Target, a nuclear transport factor 2 family protein from Alphaproteobacteria: MDYEEKHKLARAFLSVLANPDEATAGAVTSPDMVWSFPGSSRISGEAHGLEQIMKRARTIAEFGVKVEIQHATFDLAGRVSMILHNTAFRNGRNLDERVSAVFTLRGDKIVRLDTYLSDVAMAETFFS

Starting nanobody (VHH): QVQLQESGGGSVQAGGSLTLSCAASGYILILFYMGWFRQAPGKENEGVAAIEPFLDSTTYADSVKGRFTISRDNAKDTVYLRMNSLKPEDTAIYYCASTNSVRFDWDEFKYWGQGTQVTVSS

Folding the sequences together gives this model.
Amino acid sequence: MDYEEKHKLARAFLSVLANPDEATAGAVTSPDMVWSFPGSSRISGEAHGLEQIMKRARTIAEFGVKVEIQHATFDLAGRVSMILHNTAFRNGRNLDERVSAVFTLRGDKIVRLDTYLSDVAMAETFFS
Amino acid sequence: QVQLQESGGGSVQAGGSLTLSCAASGYILILFYMGWFRQAPGKENEGVAAIEPFLDSTTYADSVKGRFTISRDNAKDTVYLRMNSLKPEDTAIYYCASTNSVRFDWDEFKYWGQGTQVTVSS
């Protein structure tokens, strides 16, 4: 899978976070996909499979998170890392973070998303 | 640093055609929504056409649909607006713009060119 194809899959998934669409998410994720998110907030831990992934995605969208792509980086195997700038304002609290979203791909599907945050404590407070 | 530079504006008679070009510096065409906006005298800025990265999906304002076509050439780092069947109402300053948001929203465009004047005489 070349860089453009990796980028398309990752971006398609990221668009679900801005506007949840189960058909889109199901088309790009494997049945055994795991989404790891740090901390102990409402959206933290491992989400397994489409149902749990969509629950998290809907929560992120309901919290009004604006997702912007800053960079994409690649390995020579099955990974793409997306560097994001995420912002939101909800209930008097600001989210303003940089995110490293590391997608692991197998064929034309996402099998794993590992999420790393610039400030885990701030995100825990925002998504409490 | 994102830089956008428009060209191709000018004067044309009603019914005529123009093609605007937007040179984008950097790698933004494959990451960003690209769009064209316009501001006519005494009116608010409005979105005219937009194109998604990768998916080739396009969006048009109702007033230009069927007459205007947005396209891109990633090899040349350029976005185009082909304007056919021009009307005096199309007279405006046209701006190229972009956003790195993953969601399309006319209000999320944040990188702007300087603008190019299009004048359509009756």

The site spanned a target helix carrying His7, Arg11, Leu14 and Ala18, and a strand running from Lys66 through His71. The nanobody's CDR1 and CDR3 reached both, while CDR2 sat against the helix. Numbering is sequential along each chain rather than by an antibody scheme. All structures and binding changes here were computed, not measured.

## Candidate 1: Y33P

The first mutation was Y33P, and the predicted outcome for binding was a decline. Tyr33 in CDR1 had only grazed target Arg11, yet the variant could not be placed reliably on the target. Proline restricts the backbone and removes its amide hydrogen, so it may have distorted the loop.

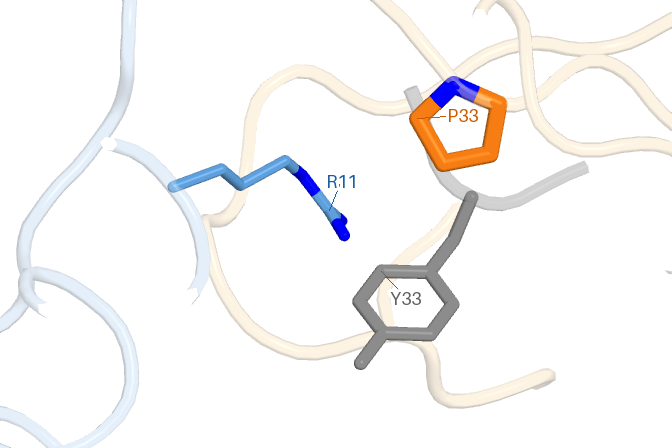
Y33P beside target Arg11, with the old side chain gray, the new one orange and target residues blue. In every panel, a dashed line is a polar contact in that particular model; the text counts only contacts that most of the models share.

## Candidate 2: V102I

For V102I, predicted affinity was level with the running best, still the starting design. Val102 in CDR3 lay against target Leu14, Val67 and Ile69, with a backbone hydrogen bond to Val67. Isoleucine kept all this and also reached Ala18. The greasy patch apparently had room for another carbon without rewarding it, and valine stayed.

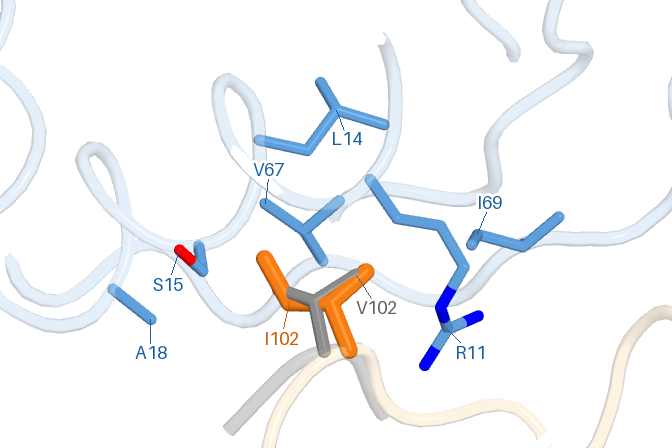
V102I among target Leu14, Ala18, Val67 and Ile69.

## Candidate 3: Y33V

With Y33V, the binder was expected to grip about as tightly as the running best. Valine, like tyrosine, only brushed target Arg11. The ring therefore seemed dispensable, which supported a backbone explanation for the proline result. Tyr33 was retained.

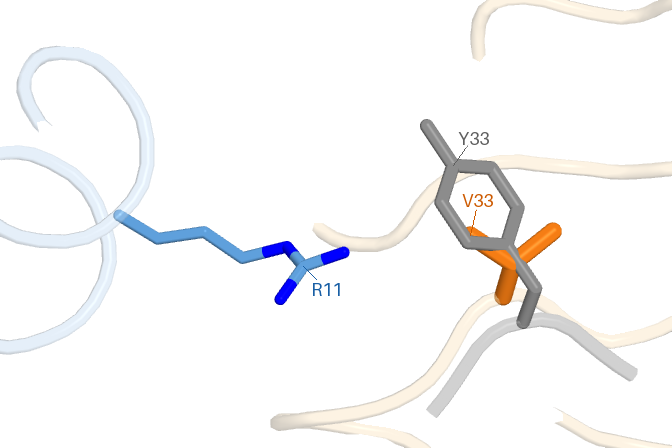
Y33V next to target Arg11.

## Candidate 4: R103N

The R103N variant's predicted engagement with the target intensified. Arg103 in CDR3 had rested on target Ala18. Asparagine instead lay against Lys66 and hydrogen-bonded to the Val67 backbone, while binder Val102 picked up target Arg11. A short, neutral polar group plausibly suited this strand edge better than a long cation near Lys66. This became the running best.

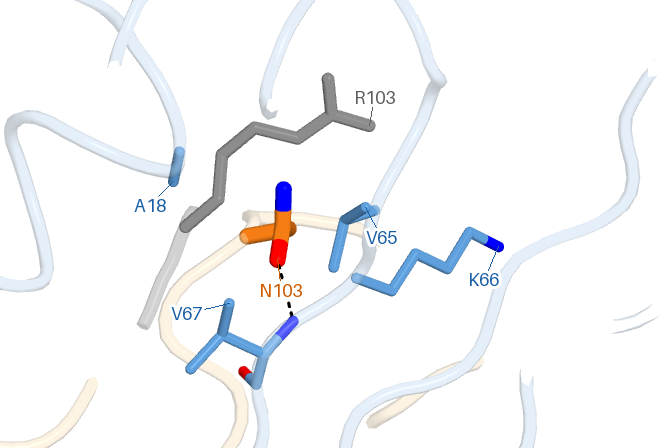
R103N with target Ala18, Val65, Lys66 and Val67.

## Candidate 5: I28D+V102D

Once I28D+V102D was made, the modelled interaction was severely undermined, and no dependable pose emerged. Ile28 in CDR1 had no stable target contact, whereas Val102 sat among target Leu14, Ala18, Val67 and Ile69. Burying a carboxylate there seemed the likelier problem, though the mutations were not separated.

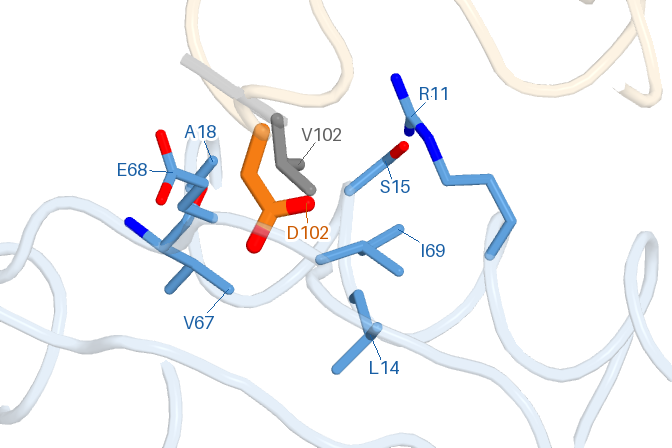
V102D laid onto the earlier design's pose, near target Leu14, Val67 and Ile69.

## Candidate 6: F54E+S101P

Next came F54E+S101P, with a steep predicted decline in binding and again no trustworthy pose. Phe54 in CDR2 had covered target Arg11 and Ala12, while Ser101 in CDR3 skimmed Arg11, Val67 and Glu68. Proline could have bent the stretch that paired with the target strand, or glutamate could have suited that helix face poorly.

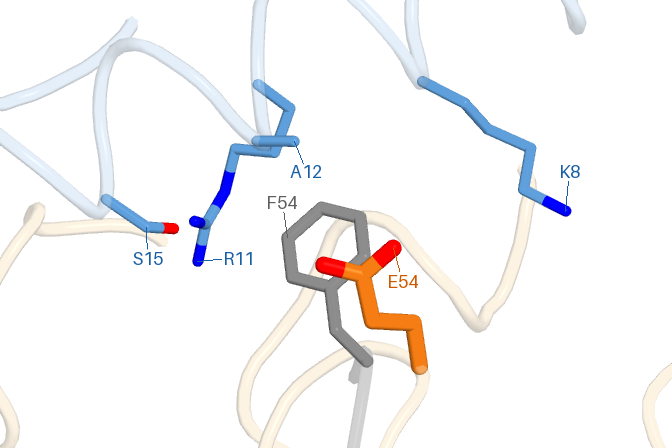
F54E laid onto the earlier design's pose, by target Lys8, Arg11 and Ala12.

## Candidate 7: L29Y+I30S

For L29Y+I30S, predicted affinity showed a large improvement over the running best. Neither original CDR1 residue had held a steady contact. Tyr29 now nestled against target His7, Ala72 and Phe74 and made a backbone hydrogen bond to His7, while Ser30 met Ile69. Binder Tyr27 also gained a hydrogen bond to the target Ala72 backbone.

Smaller shifts included binder Phe32 reaching target Ser15 and CDR3 giving up some packing. An aromatic ring bridging helix and strand, with a small neighbor making room, was a plausible explanation. The pair shared the credit and was carried forward.

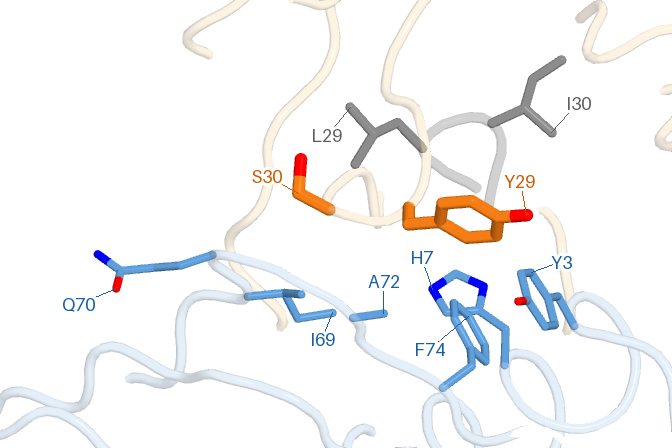
L29Y+I30S with target His7, Ile69, Ala72 and Phe74.

## Candidate 8: N103S

With N103S, the expected grip was about as tight as the running best's. Serine gave up asparagine's contact with target Lys66 and its hydrogen bond to Val67, only skimming Ala18 and Val67. The earlier gain may thus have owed more to removing arginine than to that bond. Asn103 stayed.

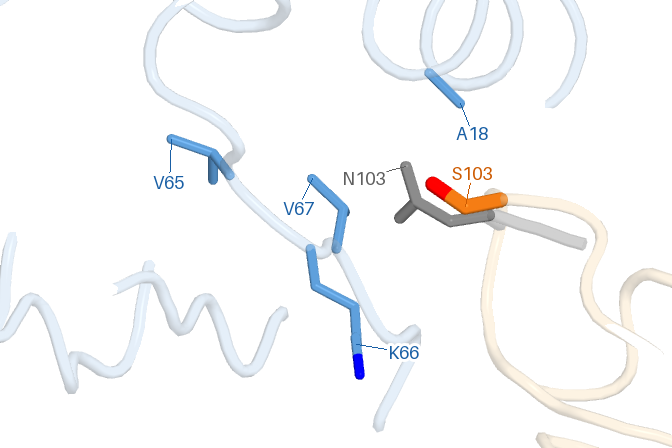
N103S near target Ala18, Lys66 and Val67.

## Candidate 9: S101D+V102M

The S101D+V102M variant's predicted engagement faded. Where Ser101 had made little contact, aspartate formed a salt bridge with target Lys66 but also sat close to the like-charged Glu68. Met102 kept the backbone bond to Val67 and traded Ala18 for Ser15. Charge repulsion or methionine's flexibility may have outweighed the new bridge.

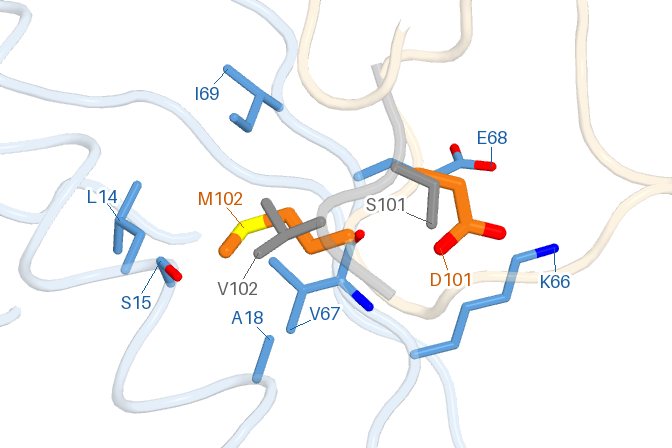
S101D+V102M with target Leu14, Ser15, Lys66, Val67 and Glu68.

## Candidate 10: F54A

Once F54A was made, the modelled interaction was strengthened. Phe54 had leaned on target Lys8 and Arg11, and alanine kept these while adding Ala12. Touching more of the helix with a smaller side chain suggested that the ring had been holding CDR2 away. This became the running best.

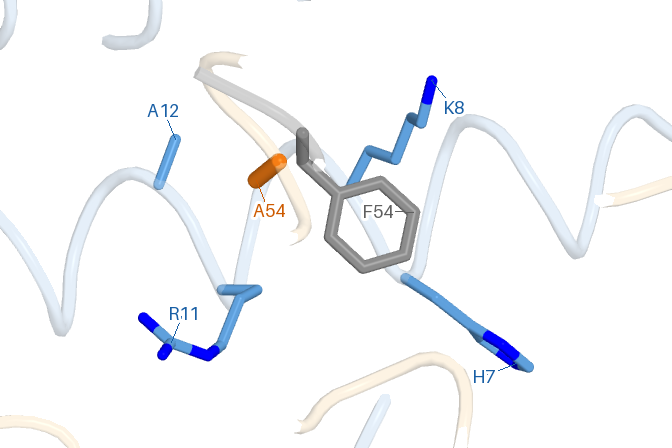
F54A against target Lys8, Arg11 and Ala12.

## Candidate 11: I28F+E52W

The binder then received I28F+E52W, and predicted binding declined. Ile28 had by now settled on target His71, while Glu52 in CDR2 formed a salt bridge with Arg11 and a hydrogen bond to Ser15. Neither aromatic replacement kept a stable contact. Binder Ser30 gained target Gln70, but binder Ala54 lost Arg11. Removing the arginine's charge partner probably contributed.

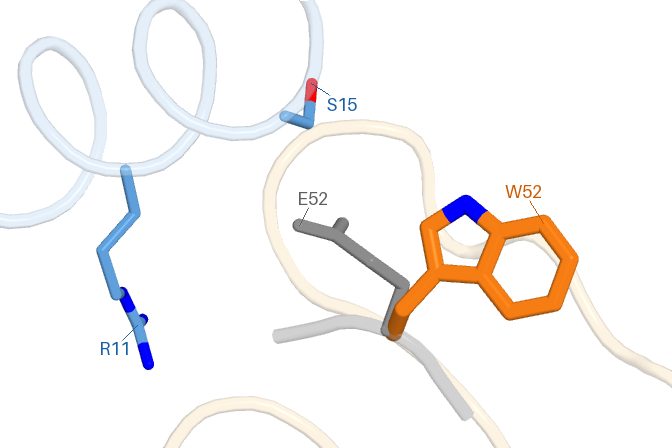
E52W beside target Arg11 and Ser15.

## Candidate 12: L31Q+E108Y

For L31Q+E108Y, predicted affinity fell below the running best. Leu31 in CDR1 had touched target His7, Ile69 and Met82. Glutamine hydrogen-bonded to His7 and kept the backbone bond to Arg11, but lost the nonpolar partners. In CDR3, Tyr108 rested on target Lys66 and removed a like-charge approach to Glu68. Binder Tyr27 and Phe32 also shed contacts, so poorer CDR1 packing may have dominated.

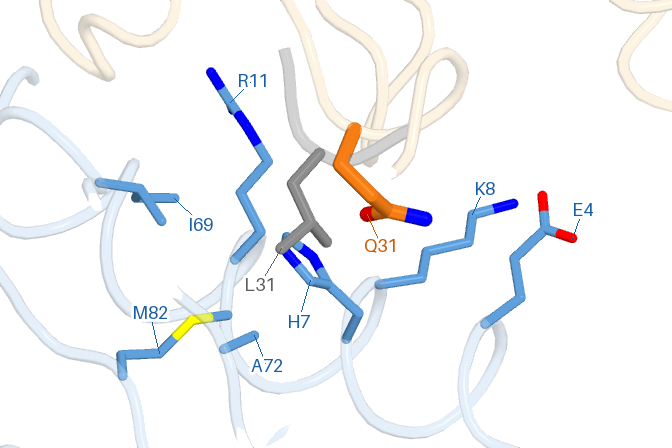
L31Q among target His7, Arg11, Ile69 and Met82.

## Candidate 13: L55W+V102D

With L55W+V102D, the binder was expected to grip far more loosely, and its placement was uncertain. Leu55 in CDR2 had lain on target Ala12 and Thr24, where tryptophan might have been too bulky. Asp102 had now appeared in two severe losses with different partners, strengthening the suspicion that the patch around target Val67 and Ile69 disfavored charge.

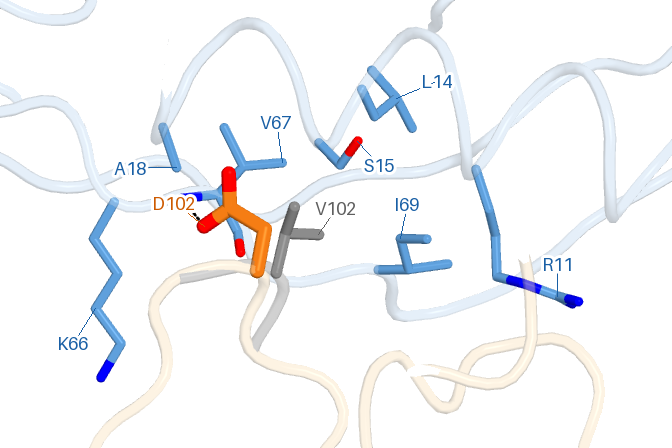
V102D with target Arg11, Leu14, Val67 and Ile69.

## Candidate 14: I28L+F32L

The I28L+F32L variant's predicted engagement faded sharply. Leu28 lost isoleucine's contact with target His71 and only grazed His7. Leu32, also in CDR1, kept phenylalanine's contact with Ile69 and added Arg11, and binder Ser30 and Glu108 gained packing too. These contacts did not explain so large a drop.

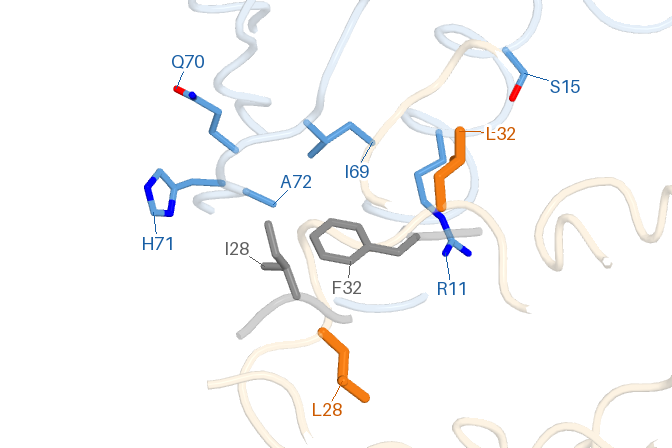
I28L+F32L with target Arg11, Ile69 and His71.

## Candidate 15: N100K

Once N100K was made, the modelled interaction was badly undermined. Asn100 in CDR3 had hydrogen-bonded to the target Ile69 backbone through both its main chain and its side chain. Lysine kept only the main-chain bond and lay against Glu68 without forming a salt bridge. Binder Lys110 lost its own bridge to Glu68, and binder Tyr27 left target His71. The long cation seemed to disrupt its neighbors along the strand.

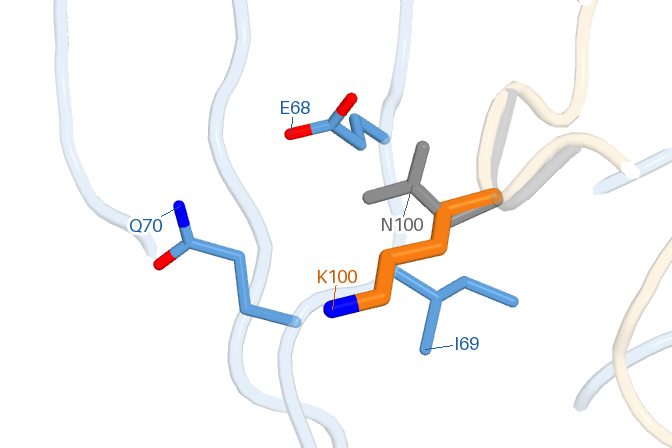
N100K by target Glu68, Ile69 and Gln70.

## Candidate 16: Y27K+N103K

The next change was Y27K+N103K, and the predicted outcome was a decline. Lys27 still touched target His71 but lacked tyrosine's hydrogen bond to the Ala72 backbone. Lys103 kept only Ala18, losing Lys66 and the bond to Val67, much like the original arginine. Either loss could have mattered.

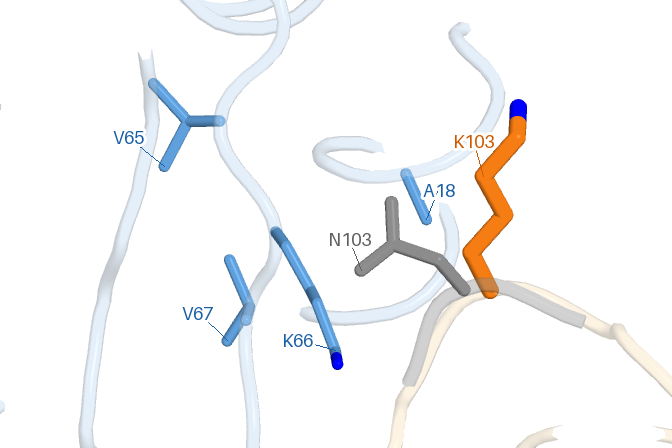
N103K near target Ala18, Lys66 and Val67.

## Candidate 17: F32A+S101T

For F32A+S101T, predicted affinity improved over the running best. Ala32 gave up phenylalanine's contact with target Ile69 but made a backbone hydrogen bond to Arg11. Thr101 settled against Lys66, where serine had only skimmed the strand. Binder Glu52 gained packing on Arg11, and Glu108 no longer crowded target Glu68.

Binder Asn100 lost its side-chain bond, and Val102 swapped target Leu14 for Ala18. Less bulk in CDR1 may have let the loops reseat, though neither mutation was tested alone. The pair became the running best.

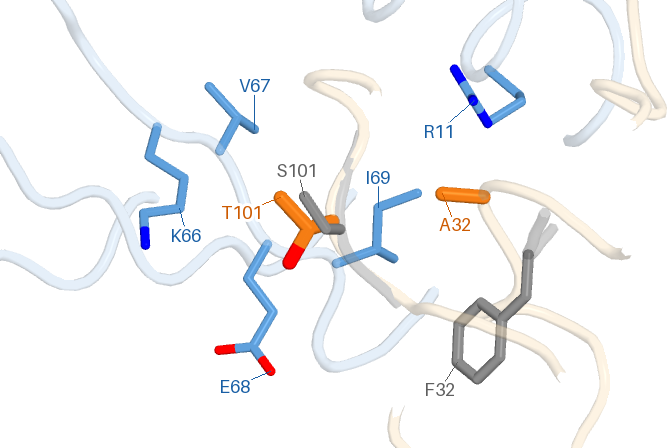
F32A+S101T with target Arg11, Lys66 and Ile69.

## Candidate 18: A32Q+N103L

With A32Q+N103L, the expected grip was far looser than the running best's. Gln32 reached target Ser15 and Ile69 but lost the backbone bond to Arg11, and binder Glu52 and Val102 stopped packing on that arginine. Leu103 kept Ala18, but left Lys66 and could not reproduce asparagine's hydrogen bonds to the Val65 and Val67 backbone. Contacts regained by binder Asn100 and Val102 apparently did not compensate.

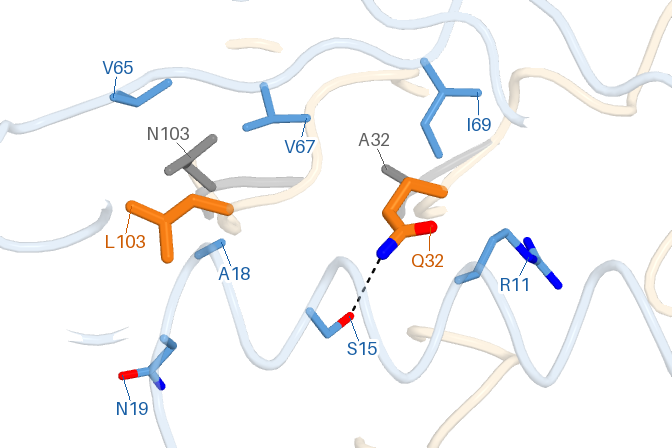
A32Q+N103L with target Arg11, Ser15, Ala18, Val65 and Val67.

## The final design

Candidate 17 was the best overall, carrying L29Y+I30S+F32A+F54A+S101T+R103N. It had a confidently modelled interface and was predicted to bind far better than the start.

Final sequence: QVQLQESGGGSVQAGGSLTLSCAASGYIYSLAYMGWFRQAPGKENEGVAAIEPALDSTTYADSVKGRFTISRDNAKDTVYLRMNSLKPEDTAIYYCASTNTVNFDWDEFKYWGQGTQVTVSS

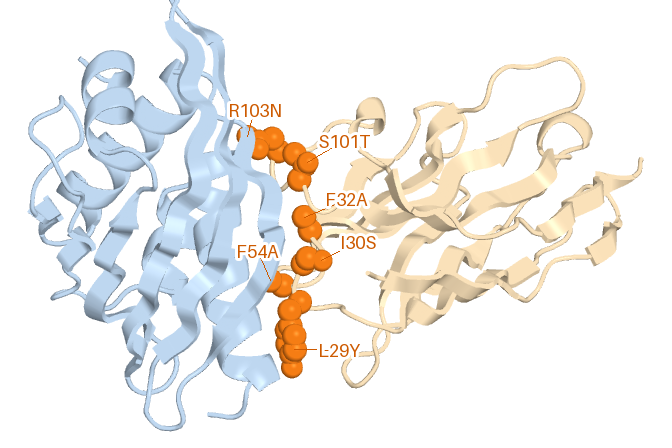
The final complex, with the target pale blue, the binder pale orange and side chains that differ from the start as orange spheres.

## What the predictions favored

Along the target strand, the predictions favored backbone pairing of binder Asn100 with Ile69 and of binder Val102 with Val67. Position 102 suited a branched hydrophobe, valine or isoleucine. Position 103 suited a short, neutral polar residue, and the best design had neutral threonine at 101.

In CDR1, the largest gain came from Tyr29 together with small Ser30, placing a ring against target His7, Ala72 and Phe74. Tyr27 held on nearby at target His71 and Ala72. Around target Arg11, the best design combined Glu52 as a charge partner with alanine at 32 and 54, while Leu55 covered target Ala12 and Thr24.

The clearest things to avoid were lysine at 100, arginine at 103 and proline at 33. Evidence from paired mutations also argued against aspartate at 102, proline or aspartate at 101, and replacing Ile28, Leu31 or Glu52. Overall, the modelled site favored compact side chains that let the binder's backbone approach closely, with aromatic bulk at positions 27 and 29.